# Nanobody substitutions against a tetratricopeptide repeat protein

The target is a tetratricopeptide TPR_2 repeat protein from Nostocales.

Target sequence: MIKYEQGDKETAIKQWQKAMKIDNKSAEPILALAVALYTKGEQQQAYQLAETALKLDKNFADTNFLKKNLWGDKIIADTQKLLSTPKMKTLLSQLR

Starting nanobody, numbered sequentially: EVQLVESGGGLVQAGGSLRLSCVASGIDVEDSLLAWYRQPPGNERDWVATIVAGVPVYADSVKGRFTVSRDNAKNTLYLQMNSLEPEDTATYYCWDFDNNIWGQGTLVTVSS

In silico complex, binder last:
């Protein structure tokens, strides 16, 4: 999270890839990677990774939950942008 | 030096199958964000599939027909393409996100 808040998305992405290698069932690094890819213009990849993360733990769609998990303000704002897209709104409506 | 080499392209009839390979050197496919892209004739490159830490994701246009996979021992990324359509005709590229390196591409032509 710290590298992302400092604008170093490439380093943050590598750290999240490493976390996923250790545990690819953890929603947190998967969603974080999706958000980073979305901000870099990789929209279709981002949508599919976000769907995967939210199927593992839908709580990560909740802004208050992200704050409790110590997500910074910048990544939370970018997460809200991603989840507010028509594609993600449709996906979220289908999860419950 | 990071190098990606695609192979397996060719001419195939509609409905047929091909398996593409991307052999990597200078990186480990297990620890990398690698993707397949394709460039149809006269068009821009489009994302096809990505695999990261064992998690595959696909573009909507290829879901259910294409499967991305890797063999860490061979340091190789694969794209299994089934139920091929003329619209799948393109040069297929392997891409390493971290180093922004592309392979030379492998041409797939799907005839009707």
């Amino acid at each position: 999270m710290i590298k992302y808040e400092q604008g170093d998305k490439e380093t943050a992405i590598k750290q999240w890839q490493k976390a996923m290698k250790i545990d690819n069932k953890s929603a947190e690094p998967i969603l974080a990677l999706a958000v980073a890819l979305y901000t870099k213009g990789e929209q279709q990849q981002a949508y599919q990774l976000a769907e995967t993360a939210l199927k593992l733990d839908k709580n990560f769609a909740d802004t208050n939950f992200l704050k409790k998990n110590l997500w910074g303000d910048k990544i939370i704002a970018d997460t809200q942008k991603l989840l507010s897209t028509p594609k993600m709104k449709t996906l979220l409506s289908q999860l419950r | 030096e990071v190098q990606l080499v695609e192979s397996g392209g060719g001419l195939v009839q509609a409905g047929g199958s091909l398996r593409l390979s991307c052999v990597a050197s200078g990186i480990d496919v297990e620890d990398s964000l690698l993707a397949w892209y394709r460039q149809p004739p006269g068009n821009e490159r489009d994302w096809v599939a990505t695999i990261v830490a064992g998690v595959p994701v696909y573009a909507d246009s290829v879901k259910g027909r294409f499967t991305v996979s890797r063999d860490n021992a061979k340091n190789t990324l694969y794209l299994q393409m089934n139920s091929l359509e003329p619209e799948d005709t393109a040069t297929y590229y392997c891409w390493d996100f971290d180093n922004n390196i592309w392979g030379q591409g492998t041409l797939v032509t799907v005839s009707s």

The structures and binding effects described here are credible, but they are computed rather than measured.

## S32G + T50G + Y58F

How does this candidate compare with the starting design, the first template?

Prediction: It underperforms in silico and is dropped. In the template, CDR2's Thr50 hydrogen-bonds to target Gln45, while binder Ser32 and Tyr58 only graze the target. The candidate has no reliable pose. Glycine cannot supply threonine's hydroxyl, but any of the substitutions could be responsible.

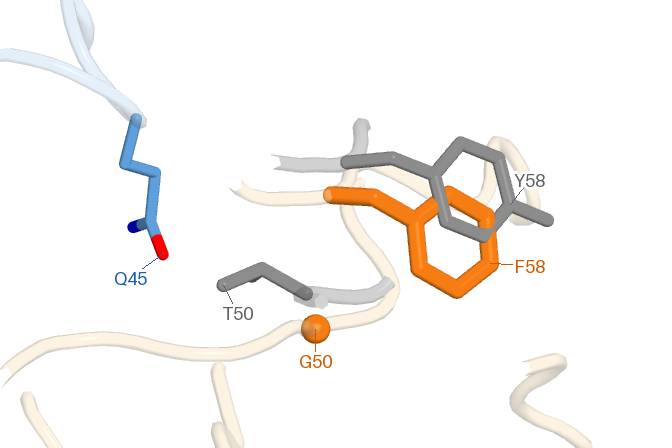
Y58F and T50G near target Gln45, with old side chains gray, new ones orange and target residues blue. Only one of the repeated predictions is pictured each time, with dashes for its possible hydrogen bonds; the text follows the consensus of the predictions, so the two can differ.

## E30D + T50L + V57K

What follows from these changes to CDR1 and CDR2?

Prediction: The predicted effect is negative, and the template stays. The substitutions shorten binder Glu30, which rests against target Lys21, remove the hydroxyl at binder position 50, and put a charge where binder Val57 meets target Gln48 and Leu49. No convincing pose emerges, and their effects cannot be separated.

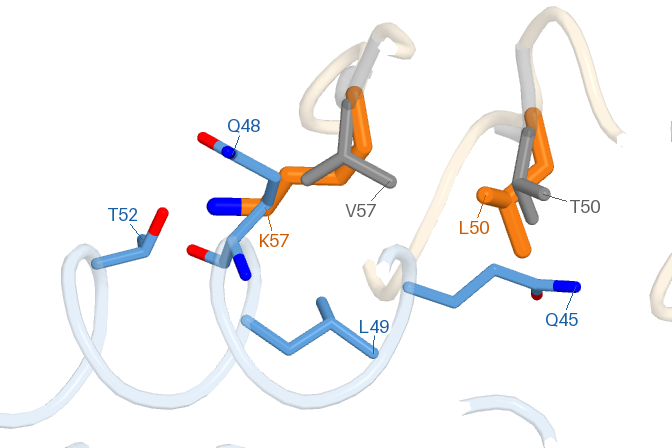
V57K and T50L, overlaid on the earlier pose, with target Gln45, Gln48 and Leu49.

## E30A

Can alanine replace this CDR1 glutamate?

Prediction: The candidate is less likely to bind, by the model, and is set aside. Binder Glu30 lies against target Lys21, and trimming it is enough to leave the pose uncertain. Its reach, its negative charge or both probably matter beside the lysine.

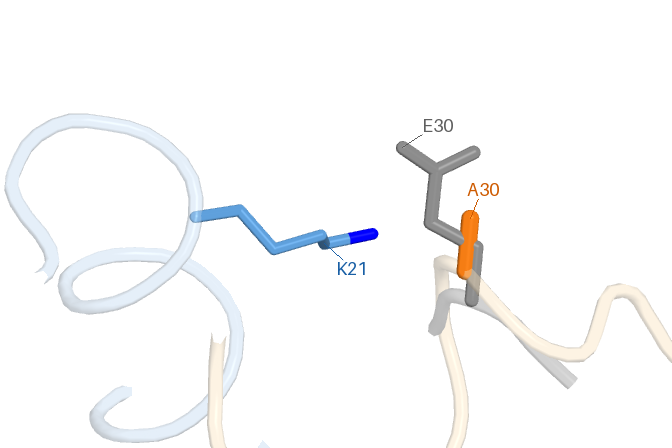
E30A beside target Lys21.

## L33N + T50P + D98T

How does a substitution in each CDR fare?

Prediction: The combination is predicted to be harmful and is discarded. In the template, binder Leu33 touches target Leu37, and binder Asp98 touches target Lys14. Both change, proline removes the hydroxyl that bonds to target Gln45, and the model finds no dependable pose. The blame cannot be divided.

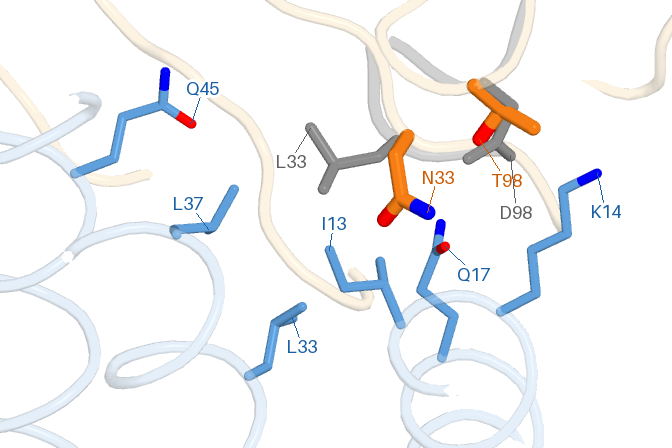
L33N and D98T, overlaid on the earlier pose, with target Lys14, Gln17 and Leu37.

## V52W + V55N + F97V

What happens when these hydrophobic side chains change?

Prediction: The candidate underperforms in silico, leaving the template in place. Binder Val52 and Val55 cover target Met20, while CDR3's Phe97 lies against target Ile13, Leu37 and Lys40. Added bulk, added polarity or the missing ring could each explain why the candidate lacks a trustworthy pose.

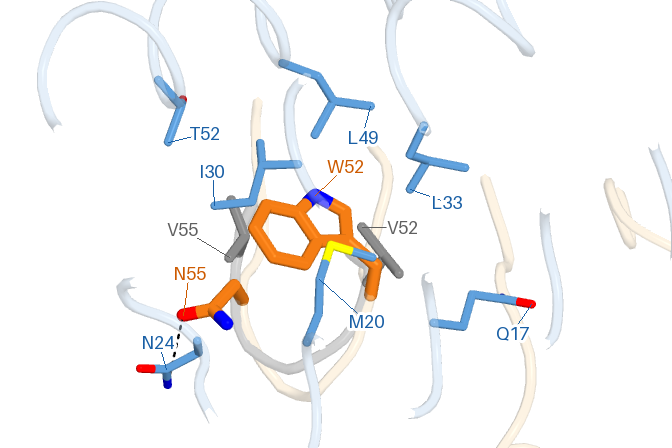
V52W and V55N near target Met20, Asn24 and Leu33.

## T50H

Can histidine stand in for threonine in CDR2?

Prediction: The predicted effect is negative, so binder Thr50 stays. This substitution alone prevents a reliable pose. Histidine can form hydrogen bonds, but its ring may not fit beside target Gln45. The site seems to suit a small side chain with a hydroxyl, which glycine, leucine and proline also lack.

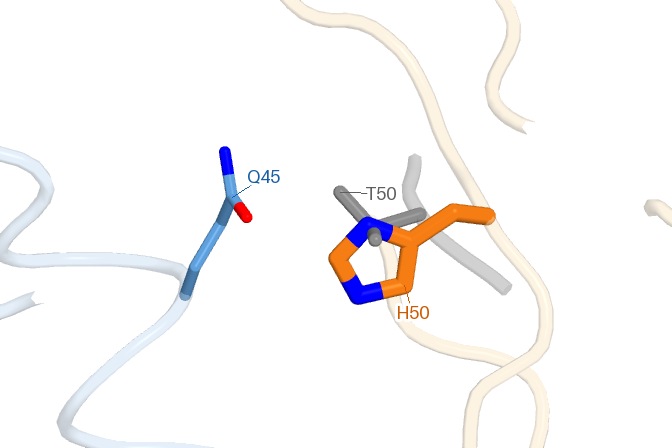
T50H beside target Gln45.

## L33S

What does serine do at this CDR1 position?

Prediction: It is predicted to be harmless, with no clear gain, and is not adopted. Binder position 33 trades packing against target Leu37 for a hydrogen bond to target Gln17, which binder Asp98 now also bonds. The polar gains may offset lost packing here and at target Lys14, Leu33 and Lys40.

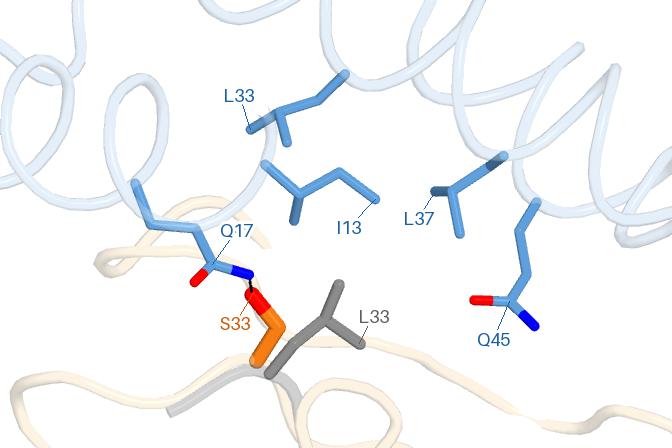
L33S near target Gln17 and Leu37.

## A53I + D98E + N100D

How do these CDR2 and CDR3 substitutions fare together?

Prediction: The predicted effect is neutral, and the template is unchanged. Binder Ile53 meets target Met20 and Lys21 as alanine does, but loses the backbone hydrogen bond to target Asn24. Binder Glu98 still touches target Lys14, and binder position 100 has no lasting contact with either side chain.

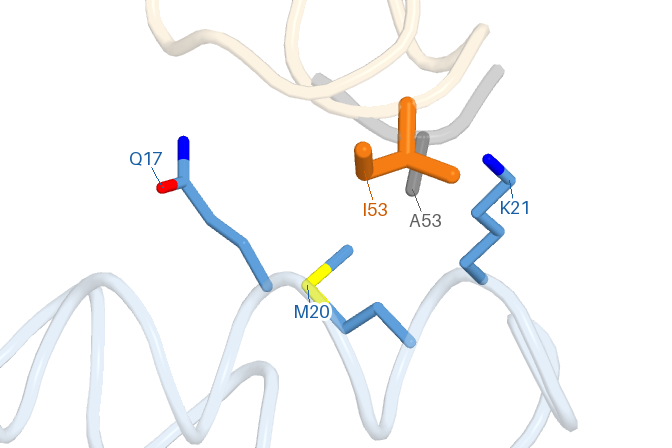
A53I near target Gln17, Met20 and Lys21.

## G54S

What comes of giving this CDR2 glycine a side chain?

Prediction: The candidate outperforms the template in silico by a wide margin and replaces it. Glycine makes no lasting contact, and serine only brushes target Asn24, which loses its bond to the backbone of binder Ala53. However, salt bridges appear from binder Glu30 to target Lys21 and from binder Asp98 to target Lys14. Serine may act indirectly, restricting a flexible loop and adjusting how the nanobody sits.

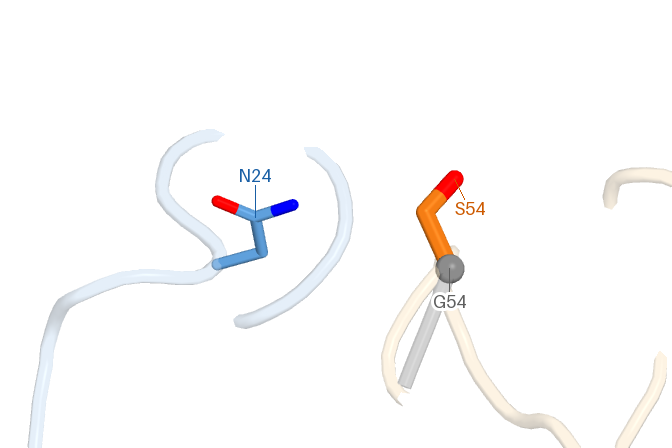
G54S beside target Asn24.

## A53I

How does isoleucine fare alone, next to binder Ser54?

Prediction: It is predicted to be harmful and is not kept. Like alanine, it contacts target Met20 and Lys21, and binder Ser54 even gains a hydrogen bond to target Asn24. The contacts do not explain the decline. The earlier neutral result involves another template and accompanying substitutions.

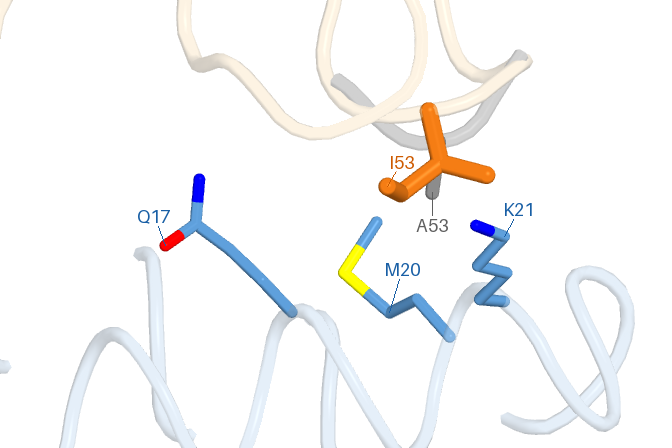
A53I with target Gln17, Met20 and Lys21.

## A53T

What about a polar side chain at the same position?

Prediction: This candidate is less likely to bind, by the model, so alanine remains. Threonine keeps contact with target Lys21 but loses Met20, and binder Asp98 no longer packs against target Lys14. A hydrogen bond from binder Ser54 to target Asn24 apparently does not compensate.

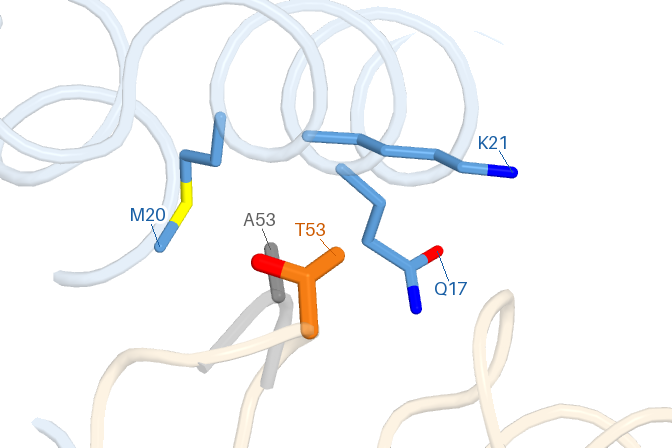
A53T near target Met20 and Lys21.

## F97Y

What does adding a hydroxyl to this CDR3 ring do?

Prediction: It is predicted to be helpful, and Tyr97 enters the template. The ring still lies against target Ile13, Leu37 and Lys40, and now also touches and hydrogen-bonds to target Glu10. Binder Ser54 and Val55 gain packing against target Asn24. Tyrosine plausibly works by adding a polar contact while preserving the hydrophobic ones.

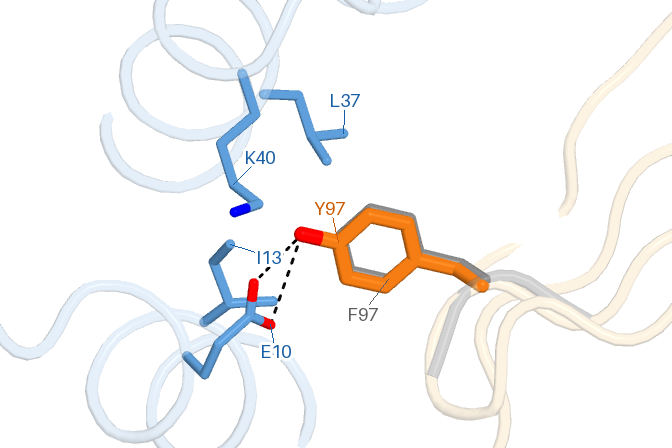
F97Y among target Glu10, Ile13, Leu37 and Lys40.

## P56T + W95R + Y97L

How does the template respond to this combination?

Prediction: The candidate is more likely to bind, by the model, and all three substitutions carry forward. Binder Trp95 only skims target Glu42 and Gln45, whereas Arg95 forms a salt bridge with Glu42. Binder Leu97 gives up tyrosine's contacts and also settles against Glu42. Binder position 56 has no lasting contact before or after.

Elsewhere, binder Ser54, Val55 and Asp98 gain contacts with target Asn24, Ile30 and Gln17, respectively. Losses include binder Leu33's packing on target Leu37 and binder Lys63's salt bridge with target Glu51. The new charge pair is an appealing explanation, but no candidate isolates it.

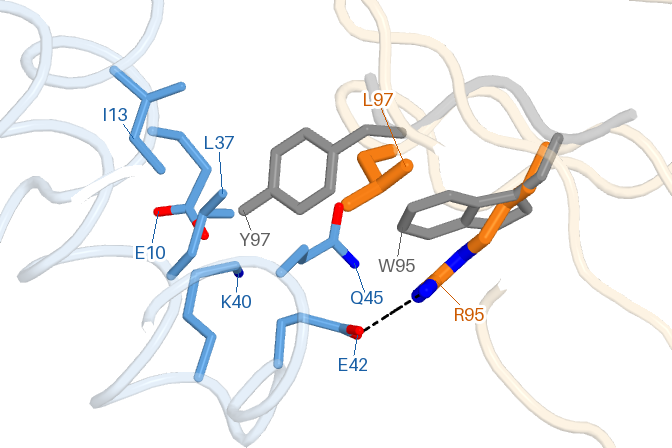
Y97L and W95R with target Glu10, Leu37, Glu42 and Gln45.

## E30S + A53T + D98R

What follows when these substitutions remove negative charge?

Prediction: The candidate underperforms in silico and is dropped. Binder Ser30 loses glutamate's salt bridge to target Lys21. Binder Arg98 gives up aspartate's bonds to target Lys14 and Gln17 and puts a positive charge beside that lysine. Charge mismatch is a likely cause, although binder Thr53, here touching target Met20 and Lys21, may contribute.

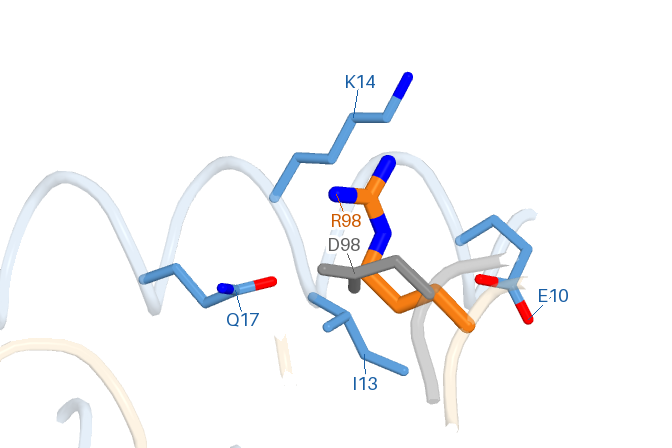
D98R near target Ile13, Lys14 and Gln17.

## A53D

Does an acidic residue suit this CDR2 position?

Prediction: The predicted effect is negative, and the template stands. Aspartate touches target Met20 and Lys21, as alanine does, without forming a salt bridge. Binder Glu30 loses packing against target Lys21, and binder Val52 against target Gln17. Together with isoleucine and threonine, this suggests limited room here once binder Ser54 is present.

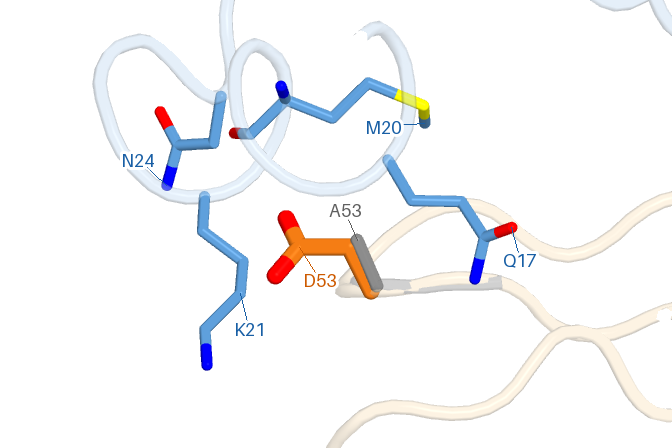
A53D near target Met20, Lys21 and Asn24.

## D31N

What happens when this CDR1 aspartate becomes an amide?

Prediction: The change is predicted to be harmless but offers no advantage, so binder Asp31 stays. Its salt bridge with target Lys21 becomes a hydrogen bond. That may suffice because binder Glu30 still supplies a negative charge to the same lysine.

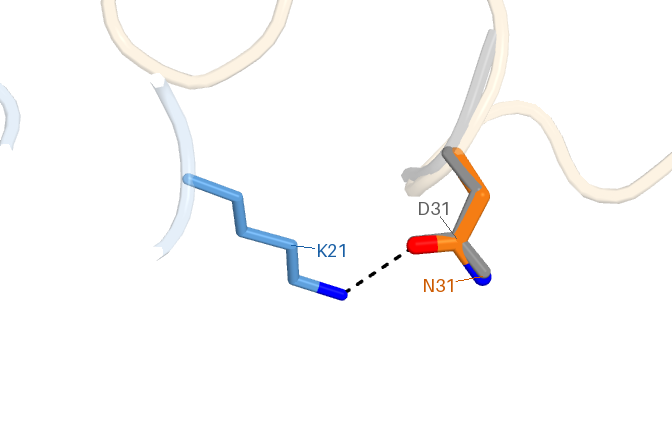
D31N beside target Lys21.

## V57Y

How does an aromatic ring fare in place of this CDR2 valine?

Prediction: The candidate is less likely to bind, by the model, and is not retained. Tyrosine keeps valine's contacts with target Gln48 and Leu49 and reaches Thr52. However, binder Ser54 loses its hydrogen bond to target Asn24, binder Val55 shifts from target Met20 to Asn24, and binder Glu30 loses packing against target Lys21. The ring may displace the loop.

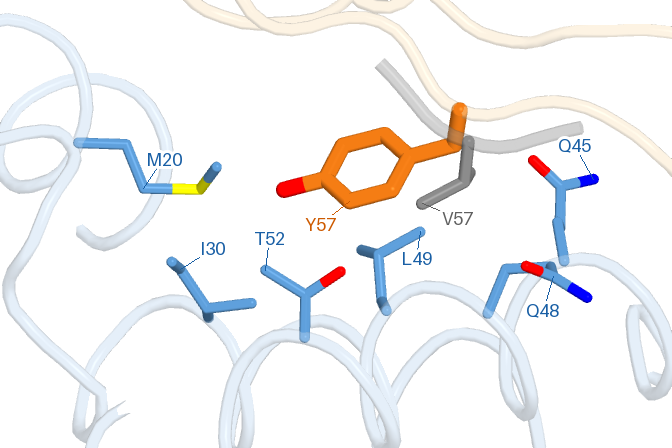
V57Y near target Gln48, Leu49 and Thr52.

## What the target wants from a binder

The best design carries G54S + P56T + W95R + F97L. It far outperforms the starting nanobody in silico, with a confidently modelled interface.

Final sequence: EVQLVESGGGLVQAGGSLRLSCVASGIDVEDSLLAWYRQPPGNERDWVATIVASVTVYADSVKGRFTVSRDNAKNTLYLQMNSLEPEDTATYYCRDLDNNIWGQGTLVTVSS

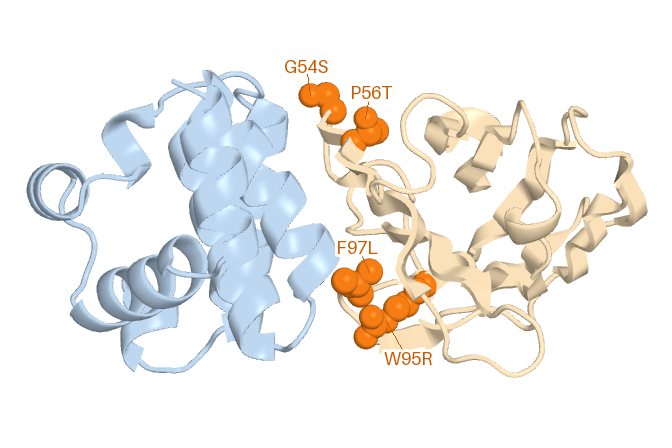
The final complex, with the target pale blue, the binder pale orange and side chains that differ from the start as orange spheres.

The predictions favor complementary charges: binder Glu30 against target Lys21, binder Asp98 against target Lys14 and, on evidence from a combination only, binder Arg95 against target Glu42. Binder position 31 accepts an acid or an amide. Binder position 97 can use tyrosine to reach target Glu10, or leucine alongside Arg95.

In CDR2, they favor compact side chains: Thr50 bonding to target Gln45, Ser54 beside target Asn24, and Val52, Ala53, Val55 and Val57 covering the surface around target Met20, Ile30, Leu33 and Leu49. Framework residues Tyr37, Trp47, Asp60 and Lys63 also contact the target, around Glu42, Gln45, Gln48 and Lys87, but are never varied.

The predictions argue against replacing binder Thr50, shortening Glu30, enlarging Ala53 or Val57 and, less certainly, placing a positive charge beside target Lys14.